Side-chain edits to a minibinder against a Pseudomonadaceae transposase

An arginine stands out among the acidic and uncharged residues along the helical part of this binding site. It belongs to the target, a transposase from Pseudomonadaceae, whose sequence here may cover just one domain. Both the structures and the verdicts on binding below came from computation, and none was measured in an experiment.

Target sequence: MSTDAQTIVTLLDQQYEQLLVDARCLAASYVDASIKKYKKTGVKSVVAAVSIKQTSPNAYSIYWCKLVPLQGQKNKFAPLTIAKGNGKHKYPASSFEFVEYTYRRLVLQVESRLAEIRRIASENRQLRRTLVAYEKKLSRYQALNHDPLY

Starting binder, 80 residues: MEEVIRELEELLEDPDLPERYKKIVRGLIRLAEFYGVNSEWVVRNIAGDLKTLARSKNPRVIRAYRRFLEYFEEFFKENS

Here is the predicted structure of the unmutated complex.
Amino acid sequence: MSTDAQTIVTLLDQQYEQLLVDARCLAASYVDASIKKYKKTGVKSVVAAVSIKQTSPNAYSIYWCKLVPLQGQKNKFAPLTIAKGNGKHKYPASSFEFVEYTYRRLVLQVESRLAEIRRIASENRQLRRTLVAYEKKLSRYQALNHDPLY
Amino acid sequence: MEEVIRELEELLEDPDLPERYKKIVRGLIRLAEFYGVNSEWVVRNIAGDLKTLARSKNPRVIRAYRRFLEYFEEFFKENS
Repeated sequence: MSTDAQTIVTLLDQQYEQLLVDARCLAASYVDASIKKYKKTGVKSVVAAVSIKQTSPNAYSIYWCKLVPLQGQKNKFAPLTIAKGNGKHKYPASSFEFVEYTYRRLVLQVESRLAEIRRIASENRQLRRTLVAYEKKLSRYQALNHDPLY
Repeated sequence: MEEVIRELEELLEDPDLPERYKKIVRGLIRLAEFYGVNSEWVVRNIAGDLKTLARSKNPRVIRAYRRFLEYFEEFFKENS
């Protein structure tokens, strides 16, 4: 891969990591807001949780889980991944109907911002794939035309 | 107070750790305090955030991540 292409790939990867940090900051804000609301209302909030998982060496996924209490086990939860359905980057509001009424606005506000991060992260990875594919084509062309014309 | 929370609190004292990262660490402390560290989801969440922060190459974050992985591995051996 050319030096210019390597530079662009590096910048794309740095931006992709910045988006991950943004998502983790937002998840932290959601935890703080949920606990604050729980302390005010007495209604437990954290049945909907943000999860961020590295799905491959160069990819991460930002998704929601329903935390289901394990019967007979105090303070233990099983995560149930919530499907996005037809929403490519954004969960539909119907995905959060299980969320207690007083928490739905918070969850939807957080999800709206996570969806923006998912969209930009997806475009970042597509640009990276396109660049790599282009460089392979350029290299094959250059290998066929290595003799100068003058 | 558990060793995990103590290590996370030590990160907050690092003047070289960016405020955005300290926000994440505070969230982890609150998560651990509110739910405890006896659920796989909590443990994996903390490990994931520390892994992300360790990419900054901050020595204290890297050490905290390595120590947490040792705790995480032992935790799963005992709870499998």

In the starting model, the binder's second helix ran along the target's helical surface, from Gln18 to Tyr38. Its third helix met that arginine, target Arg24, through Gly48, Asp49 and Thr52, and placed Trp41 against the target's strands. The binder loop between these helices lay beside target Asn75, Lys76 and Phe77. Each step was made on the best design so far, called the reference, and compared with it.

Step 1, p.Arg30Tyr, gave a large predicted loss. Arg30, on the binder's second helix, had formed a salt bridge with target Asp32, whereas the tyrosine rested against target Asp32 and Ile35 without a polar bond. The carboxylate probably prefers a flexible hydrogen-bond donor to a bulky, rigid ring. The starting design remained the reference.

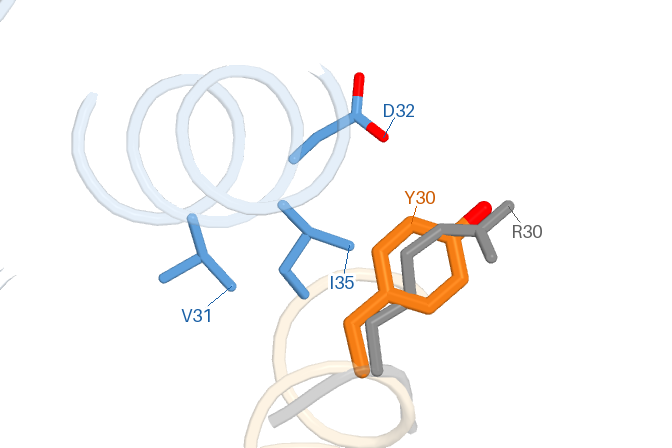
Binder p.Arg30Tyr, with the old side chain in gray, the new one in orange, and target Val31, Asp32 and Ile35 in blue. The close-ups each come from a single predicted structure, whose polar contacts are dashed; the discussion ignores those that don't recur across predictions.

Step 2, p.Arg20Gln, was computed to be favorable. On the second helix, the arginine had hydrogen-bonded to target Gln18, leaned on Val21 and formed a salt bridge with Asp22. Glutamine kept the Gln18 and Val21 contacts, hydrogen-bonded to Asp22 and reached target Cys25, which binder Lys23 now touched too. The shorter side chain may fit this stretch of helix more comfortably. The edit was carried into the new reference.

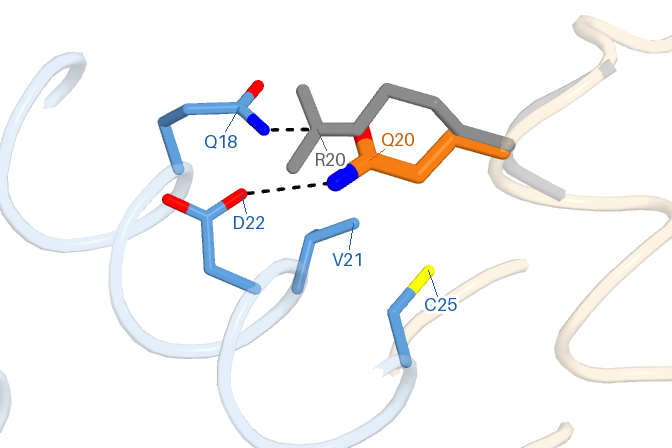
Binder p.Arg20Gln beside target Gln18, Val21, Asp22 and Cys25.

With p.Asn45Gln in step 3, predicted affinity hardly moved. The asparagine, on the third helix, had only grazed target Val50, and the longer amide brushed Ser51 and Ile52 as well without settling against them. Elsewhere, binder Phe34 lost touch with target Lys44. Extra reach apparently added little, and the edit was dropped.

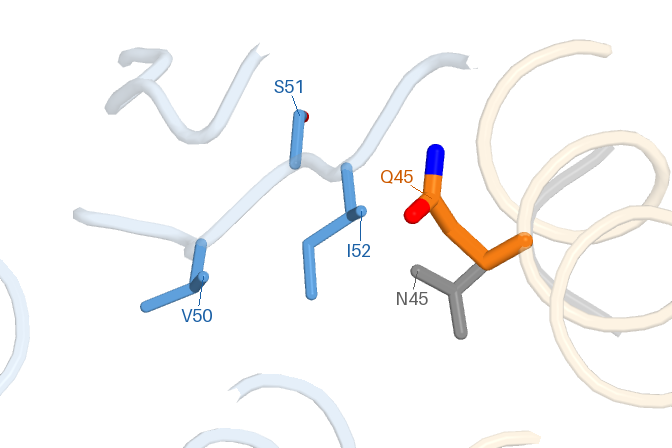
Binder p.Asn45Gln near target Val50, Ser51 and Ile52.

Step 4 introduced p.Phe34Asp, and predicted affinity was far lower. The ring, late in the second helix, had lain against target Ile35, Tyr38, Lys44 and Val46. Aspartate retained only Ile35, and binder Tyr35 lost the contact with target Leu67 that it had in the reference. A small carboxylate covers little of this largely nonpolar patch and is costly to strip of water, which likely explains the result. Phe34 stayed.

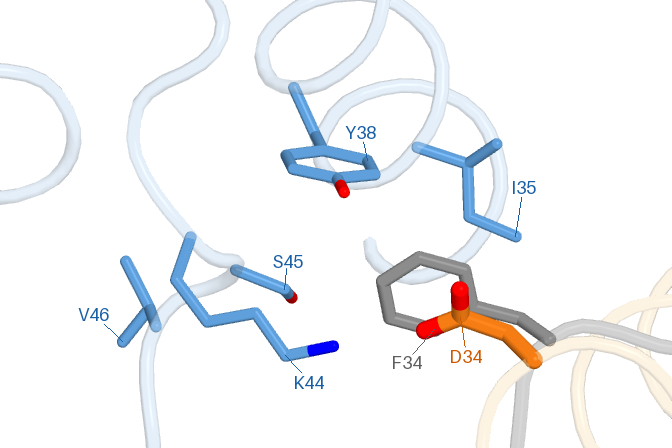
Binder p.Phe34Asp with target Ile35, Tyr38, Lys44, Ser45 and Val46.

In step 5, p.Asp49Asn brought a predicted gain. The aspartate, on the third helix, had both pressed against target Arg24 and formed a salt bridge with it. Asparagine kept the packing without the charge pair, and binder Phe34 parted from target Lys44. These contacts do not explain the gain, although a neutral amide may be cheaper to bury than a carboxylate. The reference now carried p.Arg20Gln/p.Asp49Asn.

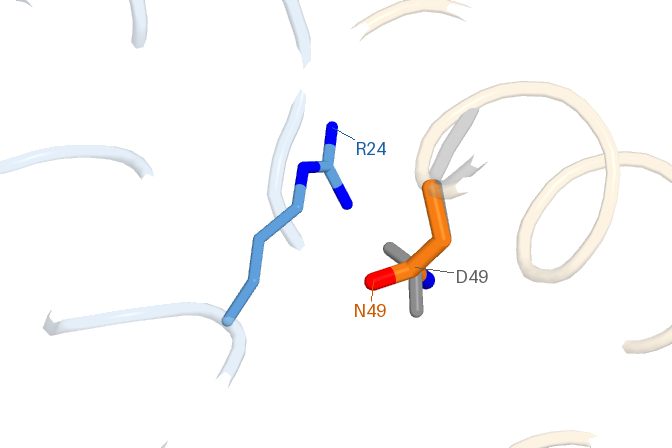
Binder p.Asp49Asn next to target Arg24.

Step 6, p.Trp41Arg, was computed to be strongly unfavorable. In the reference, this tryptophan near the start of the third helix covered target Ala49, Leu67, Phe77 and Pro79 and hydrogen-bonded to Ser51. Arginine held only Leu67, and binder Ser39 and Val42 both lost their hold on target Phe77. A flexible, charged chain seems a poor substitute for a broad ring on these hydrophobic strands. The edit was discarded.

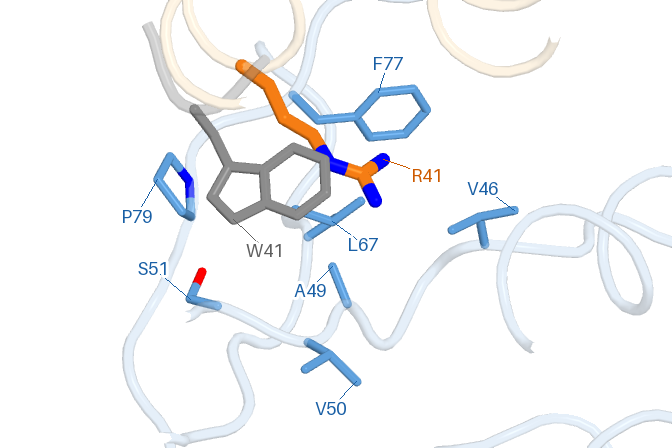
Binder p.Trp41Arg among target residues including Ala49, Ser51, Leu67, Phe77 and Pro79.

The edit in step 7, p.Lys23Ile, was computed to be neutral. Lysine, on the second helix, had touched target Cys25 and hydrogen-bonded to Ser29, while isoleucine merely skimmed Cys25, Ala28 and Ser29. That hydrogen bond was apparently worth little, perhaps because water can satisfy the serine equally well. The reference kept Lys23.

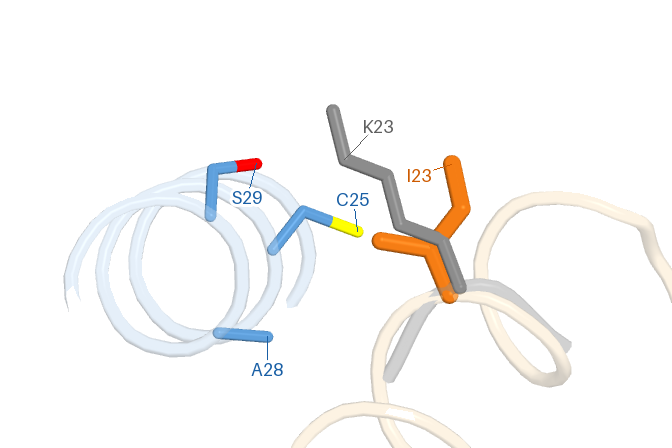
Binder p.Lys23Ile facing target Cys25, Ala28 and Ser29.

Step 8 tried p.Ser39Asn, with neither a predicted gain nor a loss. The loop serine had lain against target Phe77 and hydrogen-bonded to its backbone. Asparagine did the same and also bonded to the backbone of target Asn75, but binder Leu31 and Val42 lost contact with target Val31 and Phe77, respectively. These changes may have cancelled out, and Ser39 was retained.

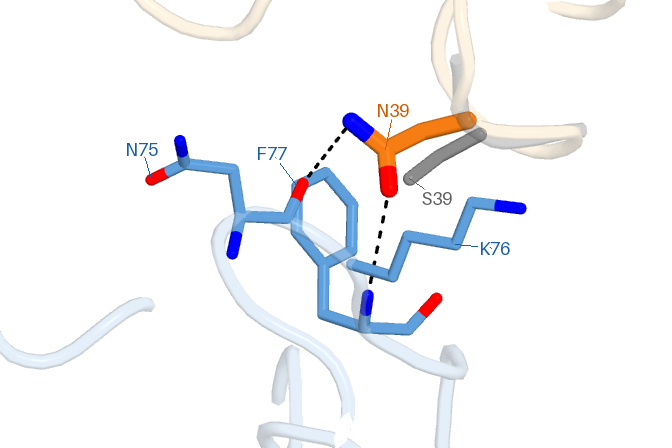
Binder p.Ser39Asn alongside target Asn75, Lys76 and Phe77.

For p.Trp41Ile, in step 9, the result was a large predicted loss. Like arginine, isoleucine reached only target Leu67, giving up Ala49, Phe77, Pro79 and the hydrogen bond to Ser51. Binder Ser39 and Val42 again came away from target Phe77. Since a nonpolar replacement also fared badly, the indole's size, flat shape and NH donor probably matter beyond hydrophobicity alone. Trp41 remained.

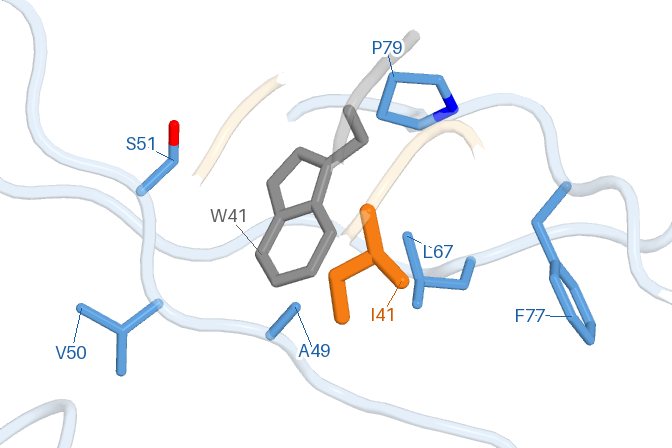
Binder p.Trp41Ile with target Ala49, Val50, Ser51, Leu67, Phe77 and Pro79.

Step 10, p.Lys77Arg, left predicted affinity about level. This position lies in a loop near the binder's C terminus, where neither side chain made lasting contact with the target, so a swap that preserved charge presumably had little to act on. Binder Leu31 slipped off target Val31 at no evident cost. The reference was unchanged.

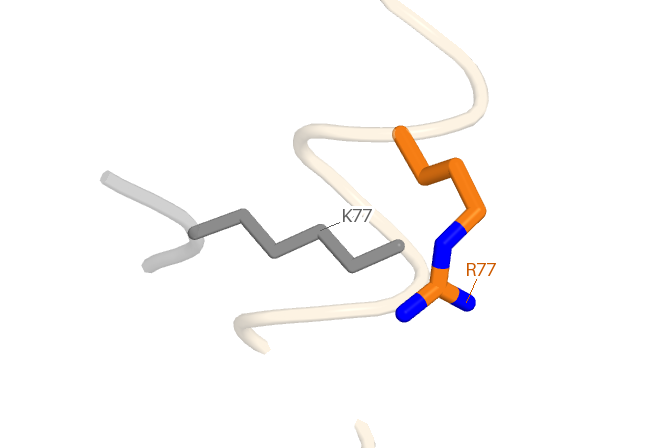
Binder p.Lys77Arg, with the old binder overlaid on the new pose and no target residue near enough to draw.

In step 11, p.Asn38Glu made no appreciable difference to the prediction. The asparagine, in the loop before the third helix, had been at the edge of contact with target Lys76. Glutamate lay more fully against that lysine but formed no salt bridge. Opposite charges may offer little when they remain unpaired in flexible loops. The edit was not kept.

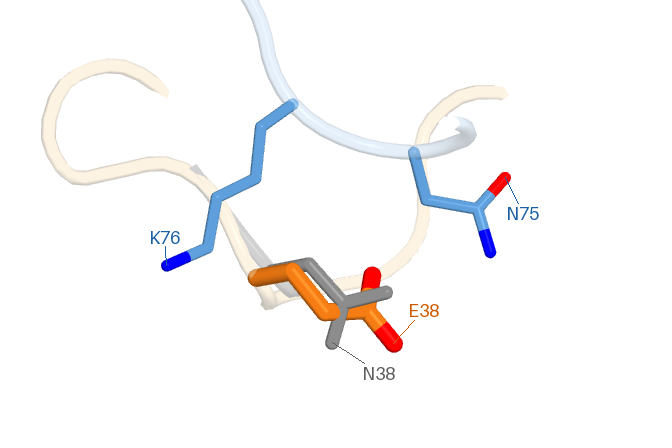
Binder p.Asn38Glu near target Asn75 and Lys76.

Step 12 made the edit p.Gln20Glu, which was computed to be roughly neutral. Glutamate preserved the hydrogen bond to target Gln18 and the contact with Val21, but lost Cys25 and put a negative charge near Asp22 where glutamine had made a hydrogen bond. That this was tolerated suggests the advantage over arginine owed more to side-chain size than to either lost contact. Gln20 stayed in the reference.

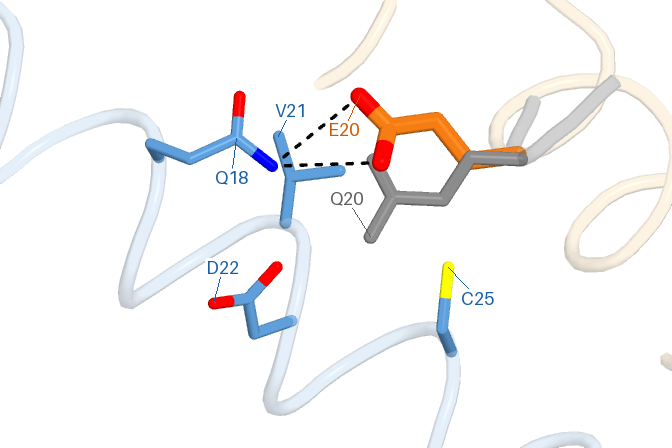
Binder p.Gln20Glu beside target Gln18, Val21, Asp22 and Cys25.

After p.Arg55Gln in step 13, predicted affinity was much the same. Arginine, toward the end of the third helix, had lain along target Glu17 in a salt bridge, whereas glutamine made only glancing contact with Glu17 and Gln54. An ion pair at the rim of an interface is often screened by water, which may be why this one was dispensable. Arg55 was retained.

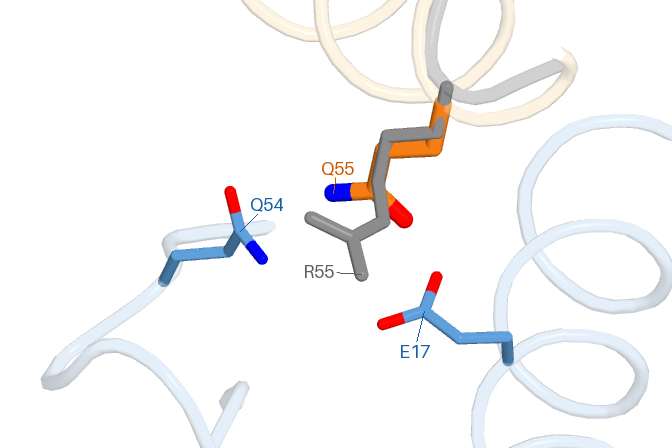
Binder p.Arg55Gln with target Glu17 and Gln54.

Step 14, p.Arg30Lys, produced no clear predicted change. Lysine reproduced both the packing and the salt bridge that arginine had made with target Asp32. Unlike tyrosine, it offers a charged tip on a flexible stem, and that seemed sufficient without the guanidinium group. The reference stood.

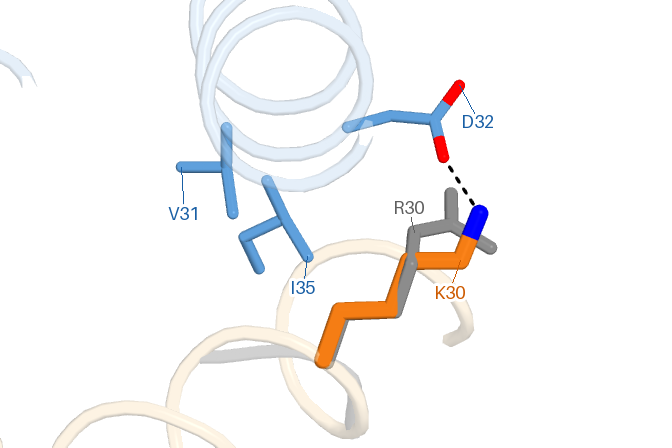
Binder p.Arg30Lys opposite target Val31, Asp32 and Ile35.

In step 15, p.Tyr35Phe was computed to be on a par with the reference. The tyrosine, at the end of the second helix, had rested on target Leu67 and Phe77, and phenylalanine kept only Phe77. The hydroxyl therefore appeared unnecessary, though the need for the ring itself was not tested. Tyr35 was left in place.

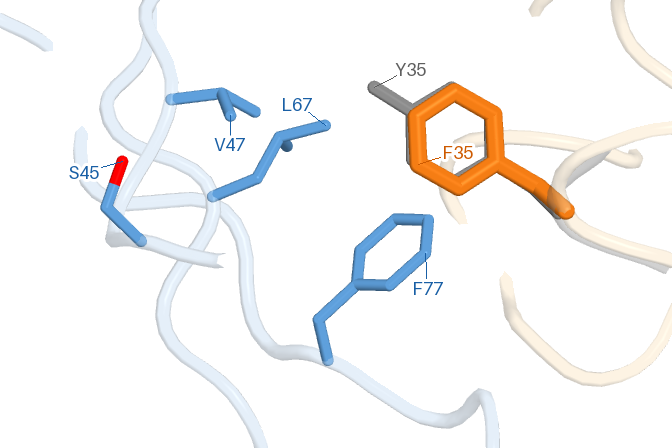
Binder p.Tyr35Phe among target Ser45, Val47, Leu67 and Phe77.

Step 16 brought in p.Arg30Gln, and predicted affinity held steady. Glutamine stayed against target Asp32 and replaced the salt bridge with a hydrogen bond, while binder Leu31 lost target Val31. Positive charge was thus not required here. Arginine, lysine and glutamine all made a polar bond to Asp32 that tyrosine did not, which may account for the pattern. The edit was not carried forward.

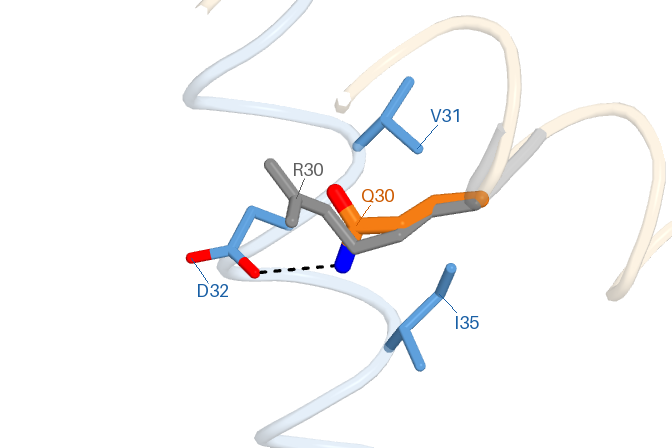
Binder p.Arg30Gln with target Val31, Asp32 and Ile35.

With p.Lys23Leu in step 17, the prediction was essentially unchanged. Leucine maintained the lysine's contact with target Cys25 but could not hydrogen-bond to Ser29. Together with the isoleucine result, this suggested that neither that bond nor the charge contributed much. Lys23 remained.

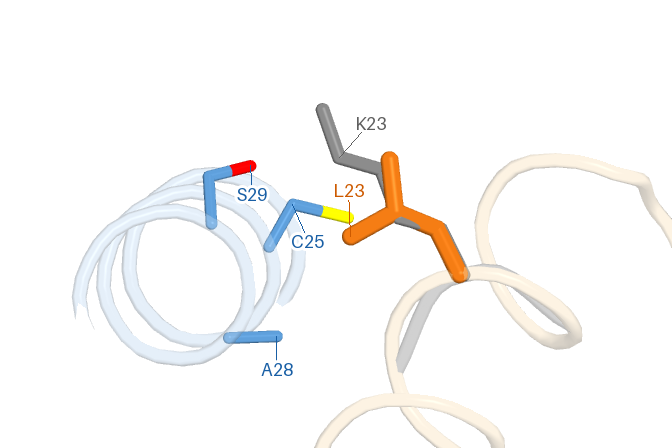
Binder p.Lys23Leu facing target Cys25, Ala28 and Ser29.

The best design overall was p.Arg20Gln/p.Asp49Asn. Its predicted affinity was far higher than that of the starting binder, and its interface was modelled with confidence.

Final binder: MEEVIRELEELLEDPDLPEQYKKIVRGLIRLAEFYGVNSEWVVRNIAGNLKTLARSKNPRVIRAYRRFLEYFEEFFKENS

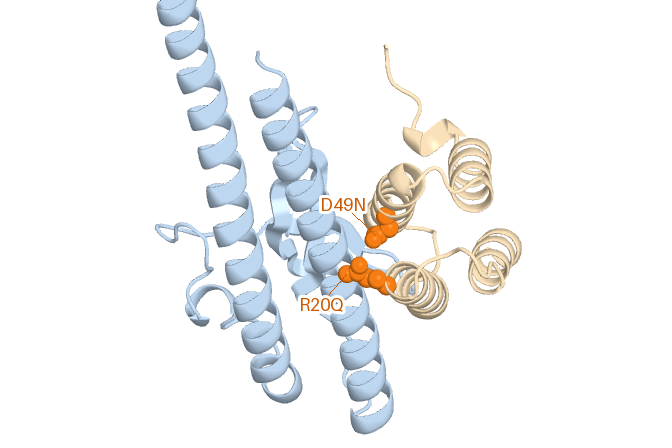
The whole final complex, with the target in pale blue, the binder in pale orange and the side chains that differ from the start as orange spheres.

Taken together, the predictions favor a binder anchored by aromatic side chains. Binder Trp41 spread over target Ala49, Leu67, Phe77 and Pro79, bonded to Ser51, and appeared to help binder Ser39 and Val42 stay on target Phe77. Binder Phe34 covered target Ile35 and Tyr38. The replacements to avoid are a charged or smaller aliphatic residue at position 41 and a small acid at position 34.

Along the target's helical surface, the predictions favor polar side chains that fit, with no need to answer every charge with its opposite. Binder position 20 did better with glutamine than arginine beside target Gln18, Val21 and Asp22, and also accepted glutamate. Position 49 did better with asparagine than aspartate against target Arg24. Position 30 suited a flexible donor to target Asp32, whether arginine, lysine or glutamine, and tyrosine should be avoided there. Binder positions 23, 35, 38, 39, 45, 55 and 77 tolerated the individual edits tried, but none offered a predicted gain.